Q: The target is Hypoxic response protein 1 from Planctomycetota: MSLVRDVLAGKGRNVATVPLGANALDAVQVMHDRRIGAVVVMDGEEIAGIFTERDVMNRIVFEGRDAADTPIRDVMTDKVAFVVPHTSLETCRTIMTRHKLRHLPVIEAGKLVGIISAGDILARELKDSEETIRYLHEYMHGGV

The starting minibinder is: EEEEEEDLENLSDQQQARALAVEFLENGGGDGVFFFSKKDKTVGIVYFNDDDDDDSPSSTTTLTVSELKELVRRWRRRRRR

Predicted structure:
């Protein structure tokens, strides 16, 4: 059974953030430059919200807003769901489906240490399946 | 000066709630997720019990800081046995 910590071990623990005083374009720039789908919005040491590519689509583009003139606090999601390193990936998938989420920030000892996406979970689960198939093949064929 | 000490103890109620939720989930209180809103000053927990035949989560979705402290206190007592 794979855990959130297993995903972070492969992905890394560097989390992209923007300050609460940023505008939406600042967040989009970070997402573009780092090739990621979400940033965490910080108010000092506190997590204030999350802003995702889906939010860009729905709250910037669809609403006809100018990203440079839109404060991030106006378009971020301010009720944030978090997991811990011990949380199972099955639970993450269930929560993502139930609450229609694609990203979950990870908290360890009160601090933001990562973020996982639905894609990260899928990639980890696919890797685990490939390793299981390879193991079974080697067991059945005496290590060939 | 006593006022300053009391204010410092109450300064991080939301941080305390988040820390308690994290401790609960990290140490086997449940397999789940917590929700936090700094704006609304709320913490909620959704977690799963192995013995629950119901499709519903075994926890509430929103707790006050006081309710969360009570949940963790009860859990710690059971854990020590």
């Amino acid at each position: 059974m794979s855990l959130v910590r297993d995903v972070l071990a492969g992905k890394g623990r560097n989390v992209a953030t923007v300050p609460l005083g940023a505008n939406a374009l600042d967040a989009v720039q970070v997402m573009h430059d780092r090739r990621i789908g979400a940033v965490v919005v910080m108010d000092g040491e506190e997590i204030a919200g999350i802003f995702t590519e889906r939010d860009v689509m729905n709250r910037i583009v669809f609403e006809g807003r100018d990203a440079a003139d839109t404060p991030i606090r106006d378009v971020m999601t301010d009720k944030v769901a978090f997991v811990v390193p011990h949380t199972s990936l099955e639970t993450c998938r269930t929560i993502m489906t139930r609450h229609k989420l694609r990203h979950l920030p990870v908290i360890e000892a009160g601090k933001l240490v990562g973020i996982i996406s639905a894609g990260d979970i899928l990639a980890r689960e696919l890797k685990d399946s490939e390793e299981t198939i390879r193991y079974l093949h080697e067991y059945m064929h005496g290590g060939v | 000066e006593e006022e300053e000490e009391e204010d410092l103890e109450n300064l991080s109620d939301q941080q305390q709630a988040r820390a308690l939720a994290v401790e609960f989930l990290e140490n086997g209180g449940g397999d789940g997720v917590f929700f936090f809103s700094k704006k609304d000053k709320t913490v909620g927990i959704v977690y799963f019990n192995d013995d629950d035949d119901d499709d519903s989560p075994s926890s509430t979705t929103t707790l006050t800081v006081s309710e969360l402290k009570e949940l963790v206190r009860r859990w710690r007592r059971r854990r020590r046995r």

A: All structures and binding effects discussed here are computed, not measured.

Q: What is the expected effect of the binder mutations Glu26 to Arg and Asp31 to Ser?

A: They are expected to diminish binding greatly. In the starting design, Glu26 rests against the target's Val84, while Asp31 hydrogen-bonds to its Ser88 and Thr91. The mutant has no reliable modelled placement. Reversing one charge and shortening a hydrogen-bonding side chain could each contribute. The starting design remains the baseline.

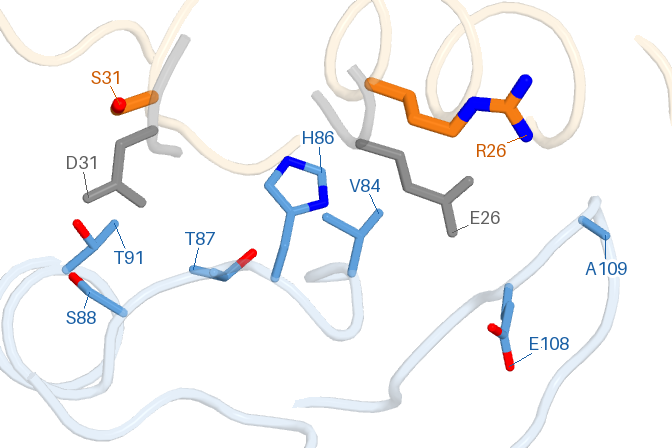
Glu26 to Arg and Asp31 to Ser, with old side chains gray, new ones orange, and target residues including Val84, Ser88 and Thr91 blue. These views use one predicted model apiece and draw its polar contacts as dashes; the description keeps to bonds found in a majority of the models.

Q: How would you classify Arg18 to Asn with Ser58 to Leu?

A: As affinity-reducing in the prediction, so neither is kept. Binder Arg18 forms a salt bridge with the target's Glu46, which neutral Asn cannot reproduce, and Ser58 has no stable contact. The mutant's position is uncertain, so the missing bridge is only a possible cause.

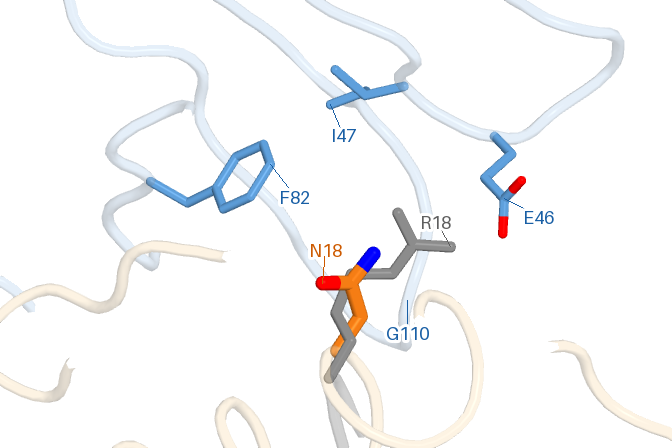
Arg18 to Asn beside the target's Glu46, Ile47 and Phe82.

Q: Any binding penalty from Asp31 to Pro, Asp40 to Arg and Ser59 to Glu?

A: Yes, a large predicted one. Of these binder loop residues, only Asp31 steadily engages the target. Proline cannot supply its hydrogen bonds to the target's Ser88 and Thr91, and it restricts the backbone. That may matter, though no dependable complex emerges to check.

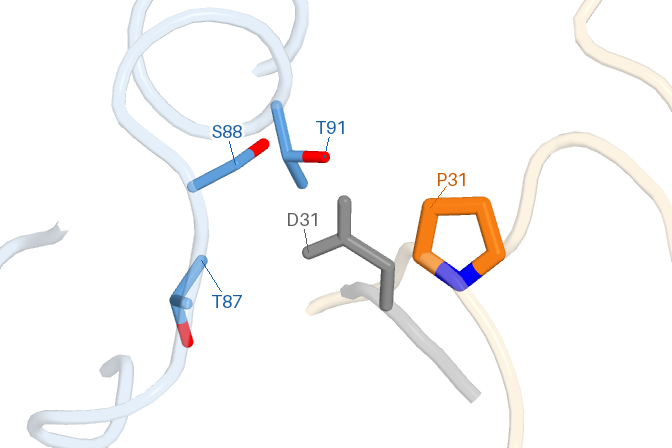
Asp31 to Pro near the target's Thr87, Ser88 and Thr91.

Q: What should Val22 to Trp and Phe36 to Trp do to binding?

A: They are expected to enhance it greatly, and this mutant becomes the baseline. Val22, on the binder's second helix, meets only the target's Ile107; Trp22 also covers Val84, Glu108 and Ala109. On the binder's strand, Phe36 contacts the target's Phe82 and makes a backbone hydrogen bond with Val80, whereas Trp36 only grazes that area. Binder Ser12 and Gln14 gain contact with the target's Glu46 as Arg18 loses its salt bridge. Wider coverage by Trp22 is a plausible explanation, but the mutations are not separated.

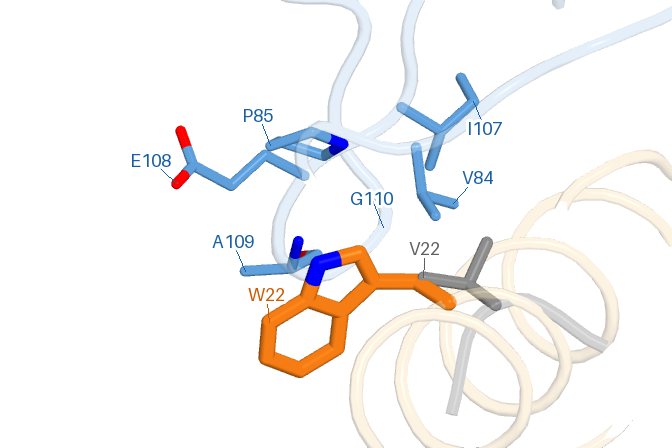
Val22 to Trp among the target's Val84, Ile107, Glu108 and Ala109.

Q: How do you classify Gly32 to Leu, Val33 to Gln and Phe35 to Tyr?

A: As strongly affinity-reducing, by prediction. In the baseline, Gly32's backbone hydrogen-bonds to the target's Thr87, Val33 touches its Ile95, and Phe35 lies against its Lys79, Ala81, Ile95 and His99. The mutant has no trustworthy placement. Losing glycine's flexibility or adding polar groups at a largely nonpolar surface might be responsible.

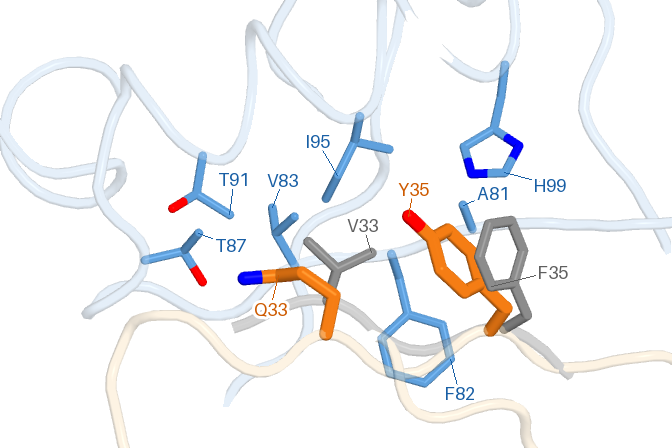
Phe35 to Tyr and Val33 to Gln near the target's Ala81, Ile95 and His99.

Q: Is there a penalty for Phe35 to Leu with Phe48 to Trp?

A: Yes, a heavy one is computed. Leu35 retains only the target's Ala81 from the patch Phe35 covers. Loop residue Phe48 touches the target's Thr91 and Thr94, but Trp48 meets just Thr91. Binder Gly32 also loses its hydrogen bond. Leucine may be too small to span the patch.

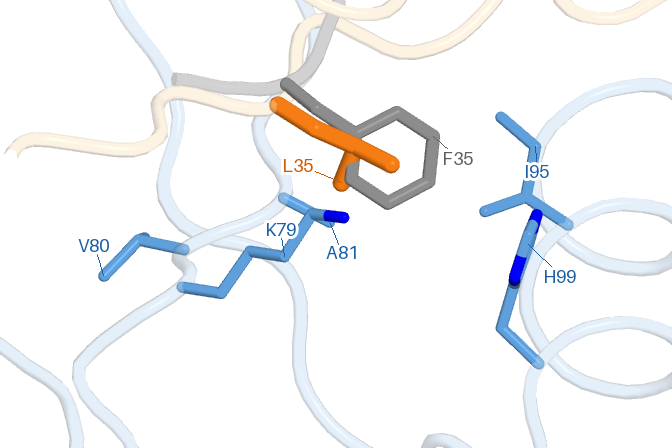
Phe35 to Leu beside the target's Lys79, Ala81, Ile95 and His99.

Q: What is the expected effect of Trp22 to Ala and Ser58 to Gln?

A: Much weaker binding is expected. Ala22 merely brushes the target's Val84 and Ile107, giving up the broad contact of the tryptophan ring. Gln58 loses the hydrogen bond that Ser58 makes to the target's Arg98 in this baseline. The result fits a need for bulk at binder position 22, although both losses could count.

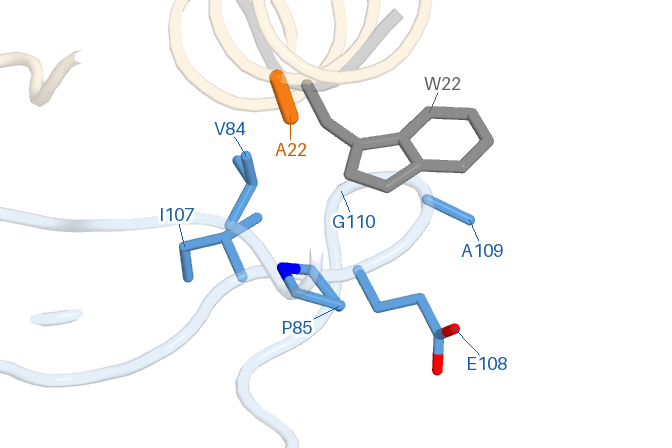
Trp22 to Ala facing the target's Val84, Ile107, Glu108 and Ala109.

Q: Where would you class Arg18 to Leu with Phe34 to Trp?

A: As sharply affinity-reducing in the model. Arg18 now hydrogen-bonds to the target's backbone at Glu45 and Gly110, and lies along Ile47, Ile107 and Gly110. Leu18 gains the target's Phe82 but loses Ile47 and both hydrogen bonds. On the binder's strand, Trp34 preserves Phe34's backbone pairing and contact with the target's Phe82, yet loses Ile107. A larger ring need not cover more surface.

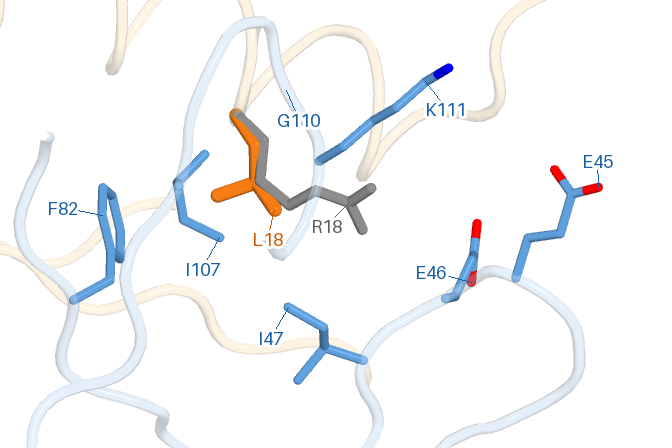
Arg18 to Leu among the target's Glu45, Ile47, Phe82 and Gly110.

Q: Any penalty from Ser12 to Arg and Phe35 to Leu?

A: Yes, a large predicted penalty. Binder loop residue Ser12 hydrogen-bonds to the target's Glu46. Arginine could pair with that acid in principle, but the prediction settles on no clear arrangement. Leu35 appears in another poor mutant, which suggests, without proving, that the ring matters.

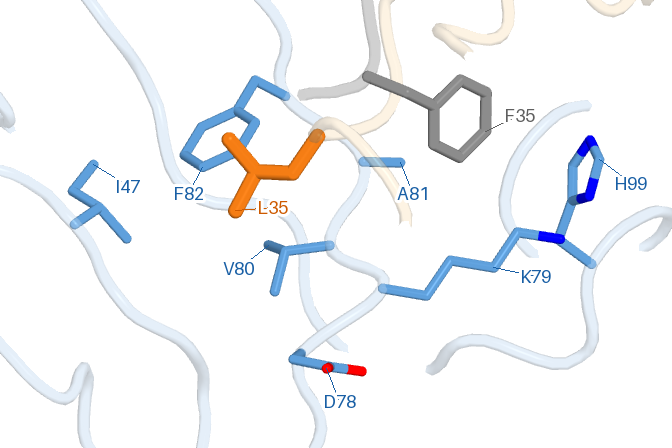
Phe35 to Leu near the target's Lys79, Ala81 and His99.

Q: What should we expect from Gln14 to His, Arg18 to Leu and Val33 to Leu?

A: Binding is expected to fall steeply. His14 stays against the target's Glu46 and Ile47 but lacks Gln14's hydrogen bond to the Ile47 backbone. Leu18 again gives up arginine's hydrogen bonds and Ile47 contact, while Leu33 touches the target's Ile95 just as valine does. The binder's helix probably loses more anchoring than it gains.

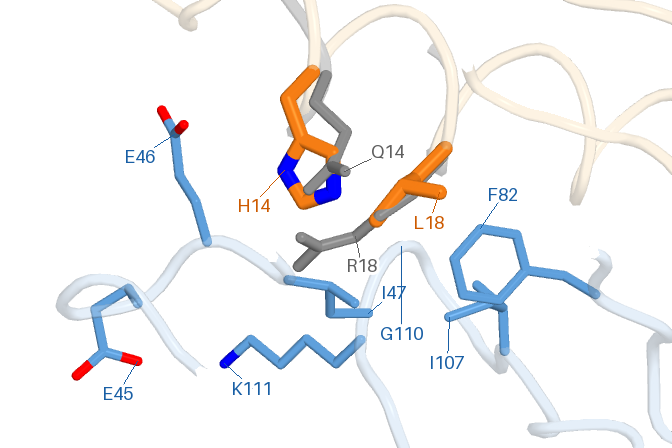
Arg18 to Leu and Gln14 to His beside the target's Glu45, Glu46 and Ile47.

Q: How would you classify Leu25 to Met, Phe34 to Gly and Phe35 to Leu?

A: As predicted to reduce affinity severely. Binder Leu25 sits against the target's Val84, and the two phenylalanines cover target residues including Phe82, Ile107 and Ala81. The mutant cannot be placed with confidence. Removing both rings probably strips away much of the strand's nonpolar contact, and glycine may loosen the strand itself.

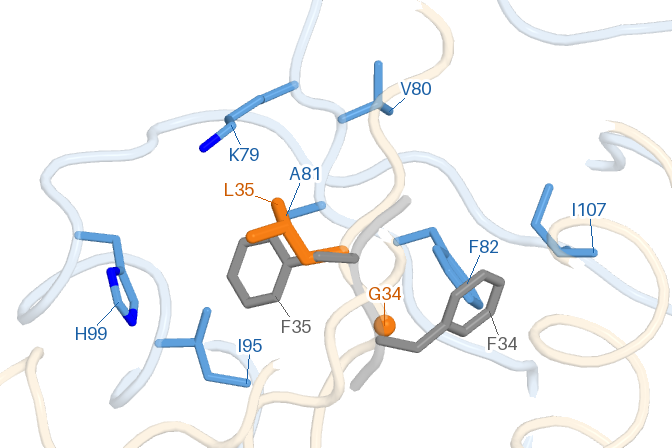
Phe35 to Leu and Phe34 to Gly near the target's Ala81, Phe82 and Ile107.

Q: Do Glu6 to Asp, Arg18 to Asn and Phe34 to Leu carry a penalty?

A: Yes, a large one in the prediction. Glu6, in the binder's first helix, has no lasting target contact. The other mutations shrink side chains that both meet the target's Ile107. They are the likelier causes, but the mutant's geometry is too uncertain to say.

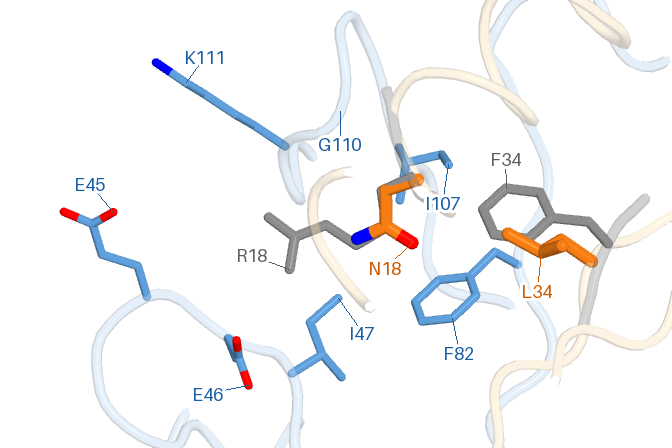
Arg18 to Asn and Phe34 to Leu around the target's Ile47, Phe82 and Ile107.

Q: What is the expected effect of Leu25 to Met with Phe34 to Tyr?

A: They are expected to weaken binding greatly. Met25 keeps leucine's contact with the target's Val84. Tyr34 still pairs with the target's Phe82 but loses Ile107, and binder Gly32 no longer hydrogen-bonds to the target's Thr87. Position 34 may have a close fit that even an added hydroxyl disturbs, though methionine could contribute.

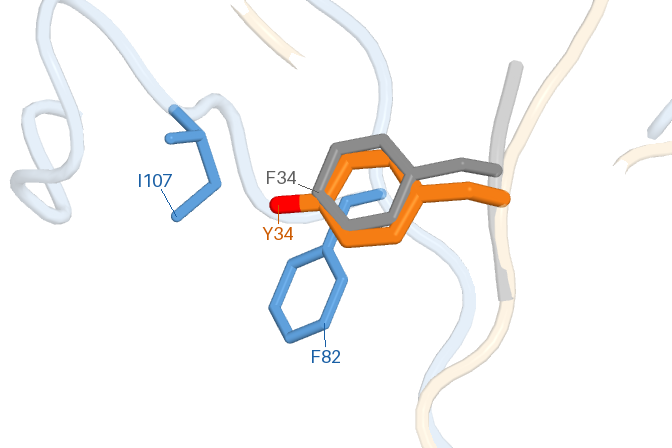
Phe34 to Tyr beside the target's Phe82 and Ile107.

Q: How do you classify Gln14 to Met, Arg18 to Lys and Phe48 to Tyr?

A: As strongly affinity-reducing, according to the model. Methionine cannot make Gln14's side-chain hydrogen bonds, lysine keeps Arg18's charge without its broad, flat end, and tyrosine adds a hydroxyl where Phe48 meets the target's Thr91 and Thr94. With no convincing complex, the cause stays open.

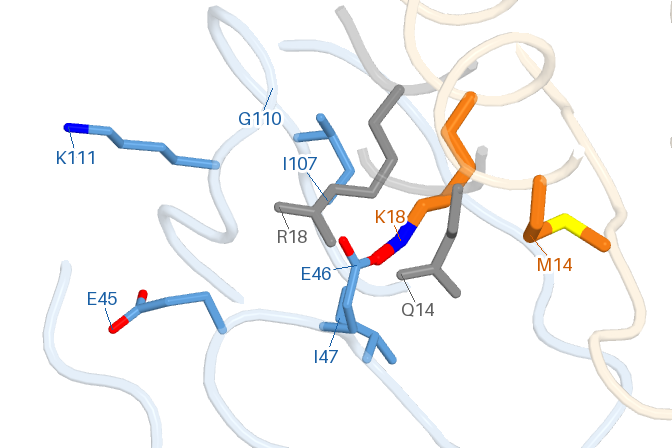
Arg18 to Lys and Gln14 to Met near the target's Glu45, Ile47 and Gly110.

Q: Any binding penalty from Ala19 to Leu and Phe34 to Ser?

A: Yes, a clear predicted penalty. Ala19 only skims the target's Gly110, while Leu19 contacts both Ala109 and Gly110. Ser34 keeps the pairing with the target's Phe82 but loses Ile107, and binder Gly32's hydrogen bond disappears. The added helix contact may partly offset the missing ring.

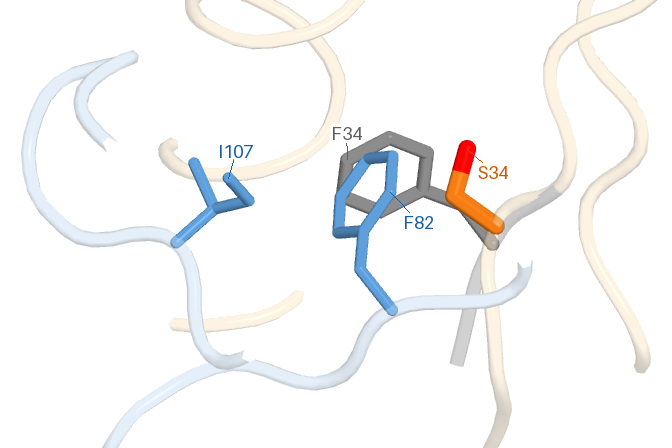
Phe34 to Ser facing the target's Phe82 and Ile107.

Q: What should Glu6 to Lys, Ser12 to Asn and Pro57 to Trp do?

A: They are expected to diminish binding. Binder position 6 still has no steady contact. Asn12 touches the target's Glu46 without serine's hydrogen bond. Pro57, in a loop, grazes the target's Arg98, whereas Trp57 lies against Thr94 and Ile95. The contacts do not clearly explain the net loss.

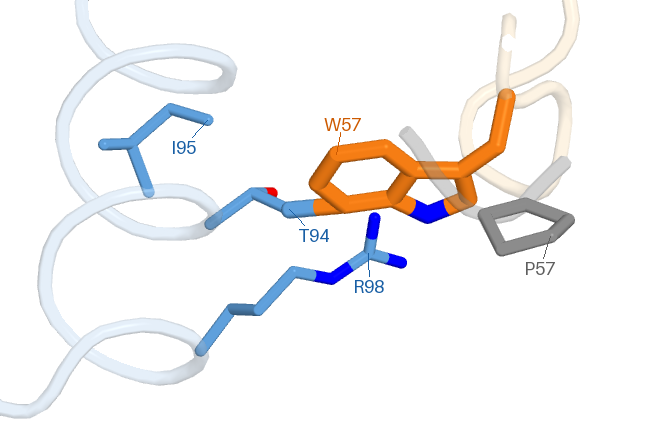
Pro57 to Trp near the target's Thr94, Ile95 and Arg98, with the old binder laid onto the new pose.

Q: Where would you class Ala19 to Glu, Phe34 to Leu and Trp36 to Phe?

A: As greatly affinity-reducing, by prediction. Glu19 introduces a charge near the target's Gly110, Leu34 removes the ring beside its Phe82 and Ile107, and Phe36 restores the starting residue in place of a lightly engaged tryptophan. No reliable placement emerges, so the loss cannot be assigned to one mutation.

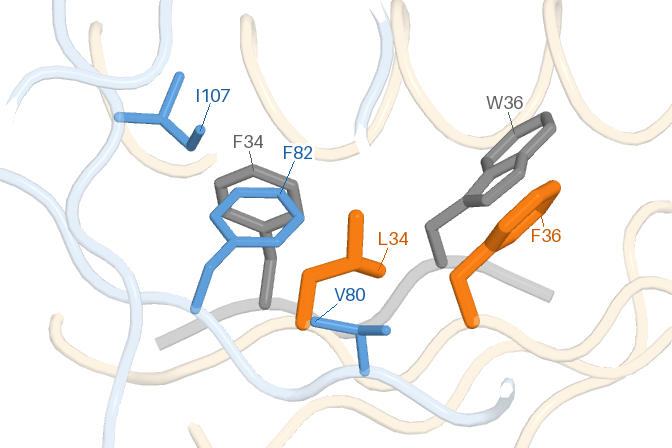
Phe34 to Leu and Trp36 to Phe near the target's Val80, Phe82 and Ile107.

Q: Is there a penalty for Arg18 to Phe, Phe35 to Trp and Phe48 to Thr?

A: None; a clear gain is predicted, and this mutant becomes the baseline. Phe18 gives up arginine's hydrogen bonds but keeps the target's Ile47, Ile107 and Gly110 and adds Phe82. Leucine misses Ile47, so a ring may span this nonpolar patch better. Trp35 retains the target's Lys79, Ala81 and His99 but not Ile95, and Thr48 has no steady contact. Binder Trp36 now touches the target's Phe82 and makes a backbone hydrogen bond with Val80. No mutation can take sole credit.

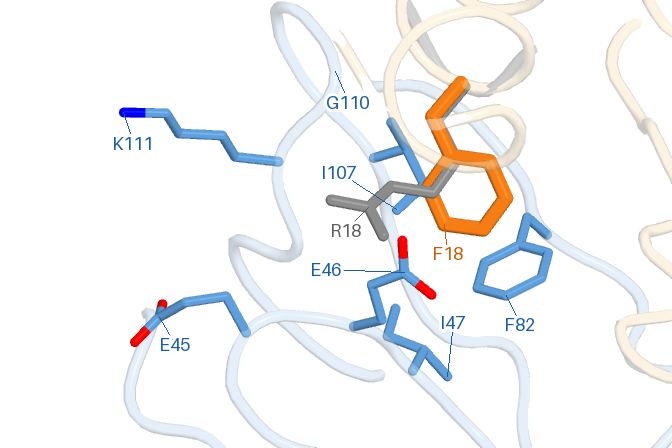
Arg18 to Phe among the target's Ile47, Phe82, Ile107 and Gly110.

Q: Which design is best overall?

A: That last mutant, carrying Phe18, Trp22, Trp35, Trp36 and Thr48. Its interface is modelled confidently, and it is predicted to bind far better than the starting design.

Its sequence is: EEEEEEDLENLSDQQQAFALAWEFLENGGGDGVFWWSKKDKTVGIVYTNDDDDDDSPSSTTTLTVSELKELVRRWRRRRRR

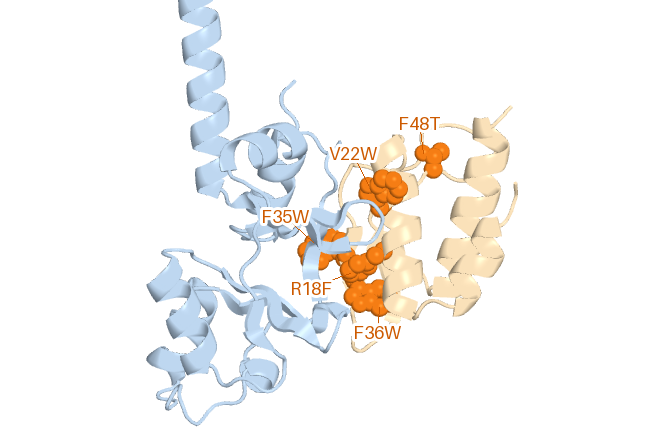
The final complex, with the target pale blue, the binder pale orange, and side chains that differ from the start as orange spheres.

Q: What does this target want from a binder?

A: The predictions favor a strand whose backbone pairs with the target's Val80 and Phe82, beside a helix carrying large aromatic side chains. On the helix, Phe18 spans the target's Ile47, Phe82 and Ile107, while Trp22 covers Val84 and Ile107 through Ala109. On the strand, they favor Phe34 against the target's Phe82 and Ile107, Trp or Phe at 35 over Ala81 and His99, and Trp36 beside Phe82.

Around that core, they favor keeping the binder's polar links: Ser12 to the target's Glu46, Gln14 to Ile47, Glu26 to Arg5, Gly32 to Thr87, and Lys38 to Asp43 and Glu46. Binder position 48 appears not to need a ring.

They disfavor mutants with Leu, Asn or Lys at binder position 18, Ala at 22, Leu at 35, or any replacement tried for Phe34 or Asp31. Because the mutations always come in groups, each preference is an inference.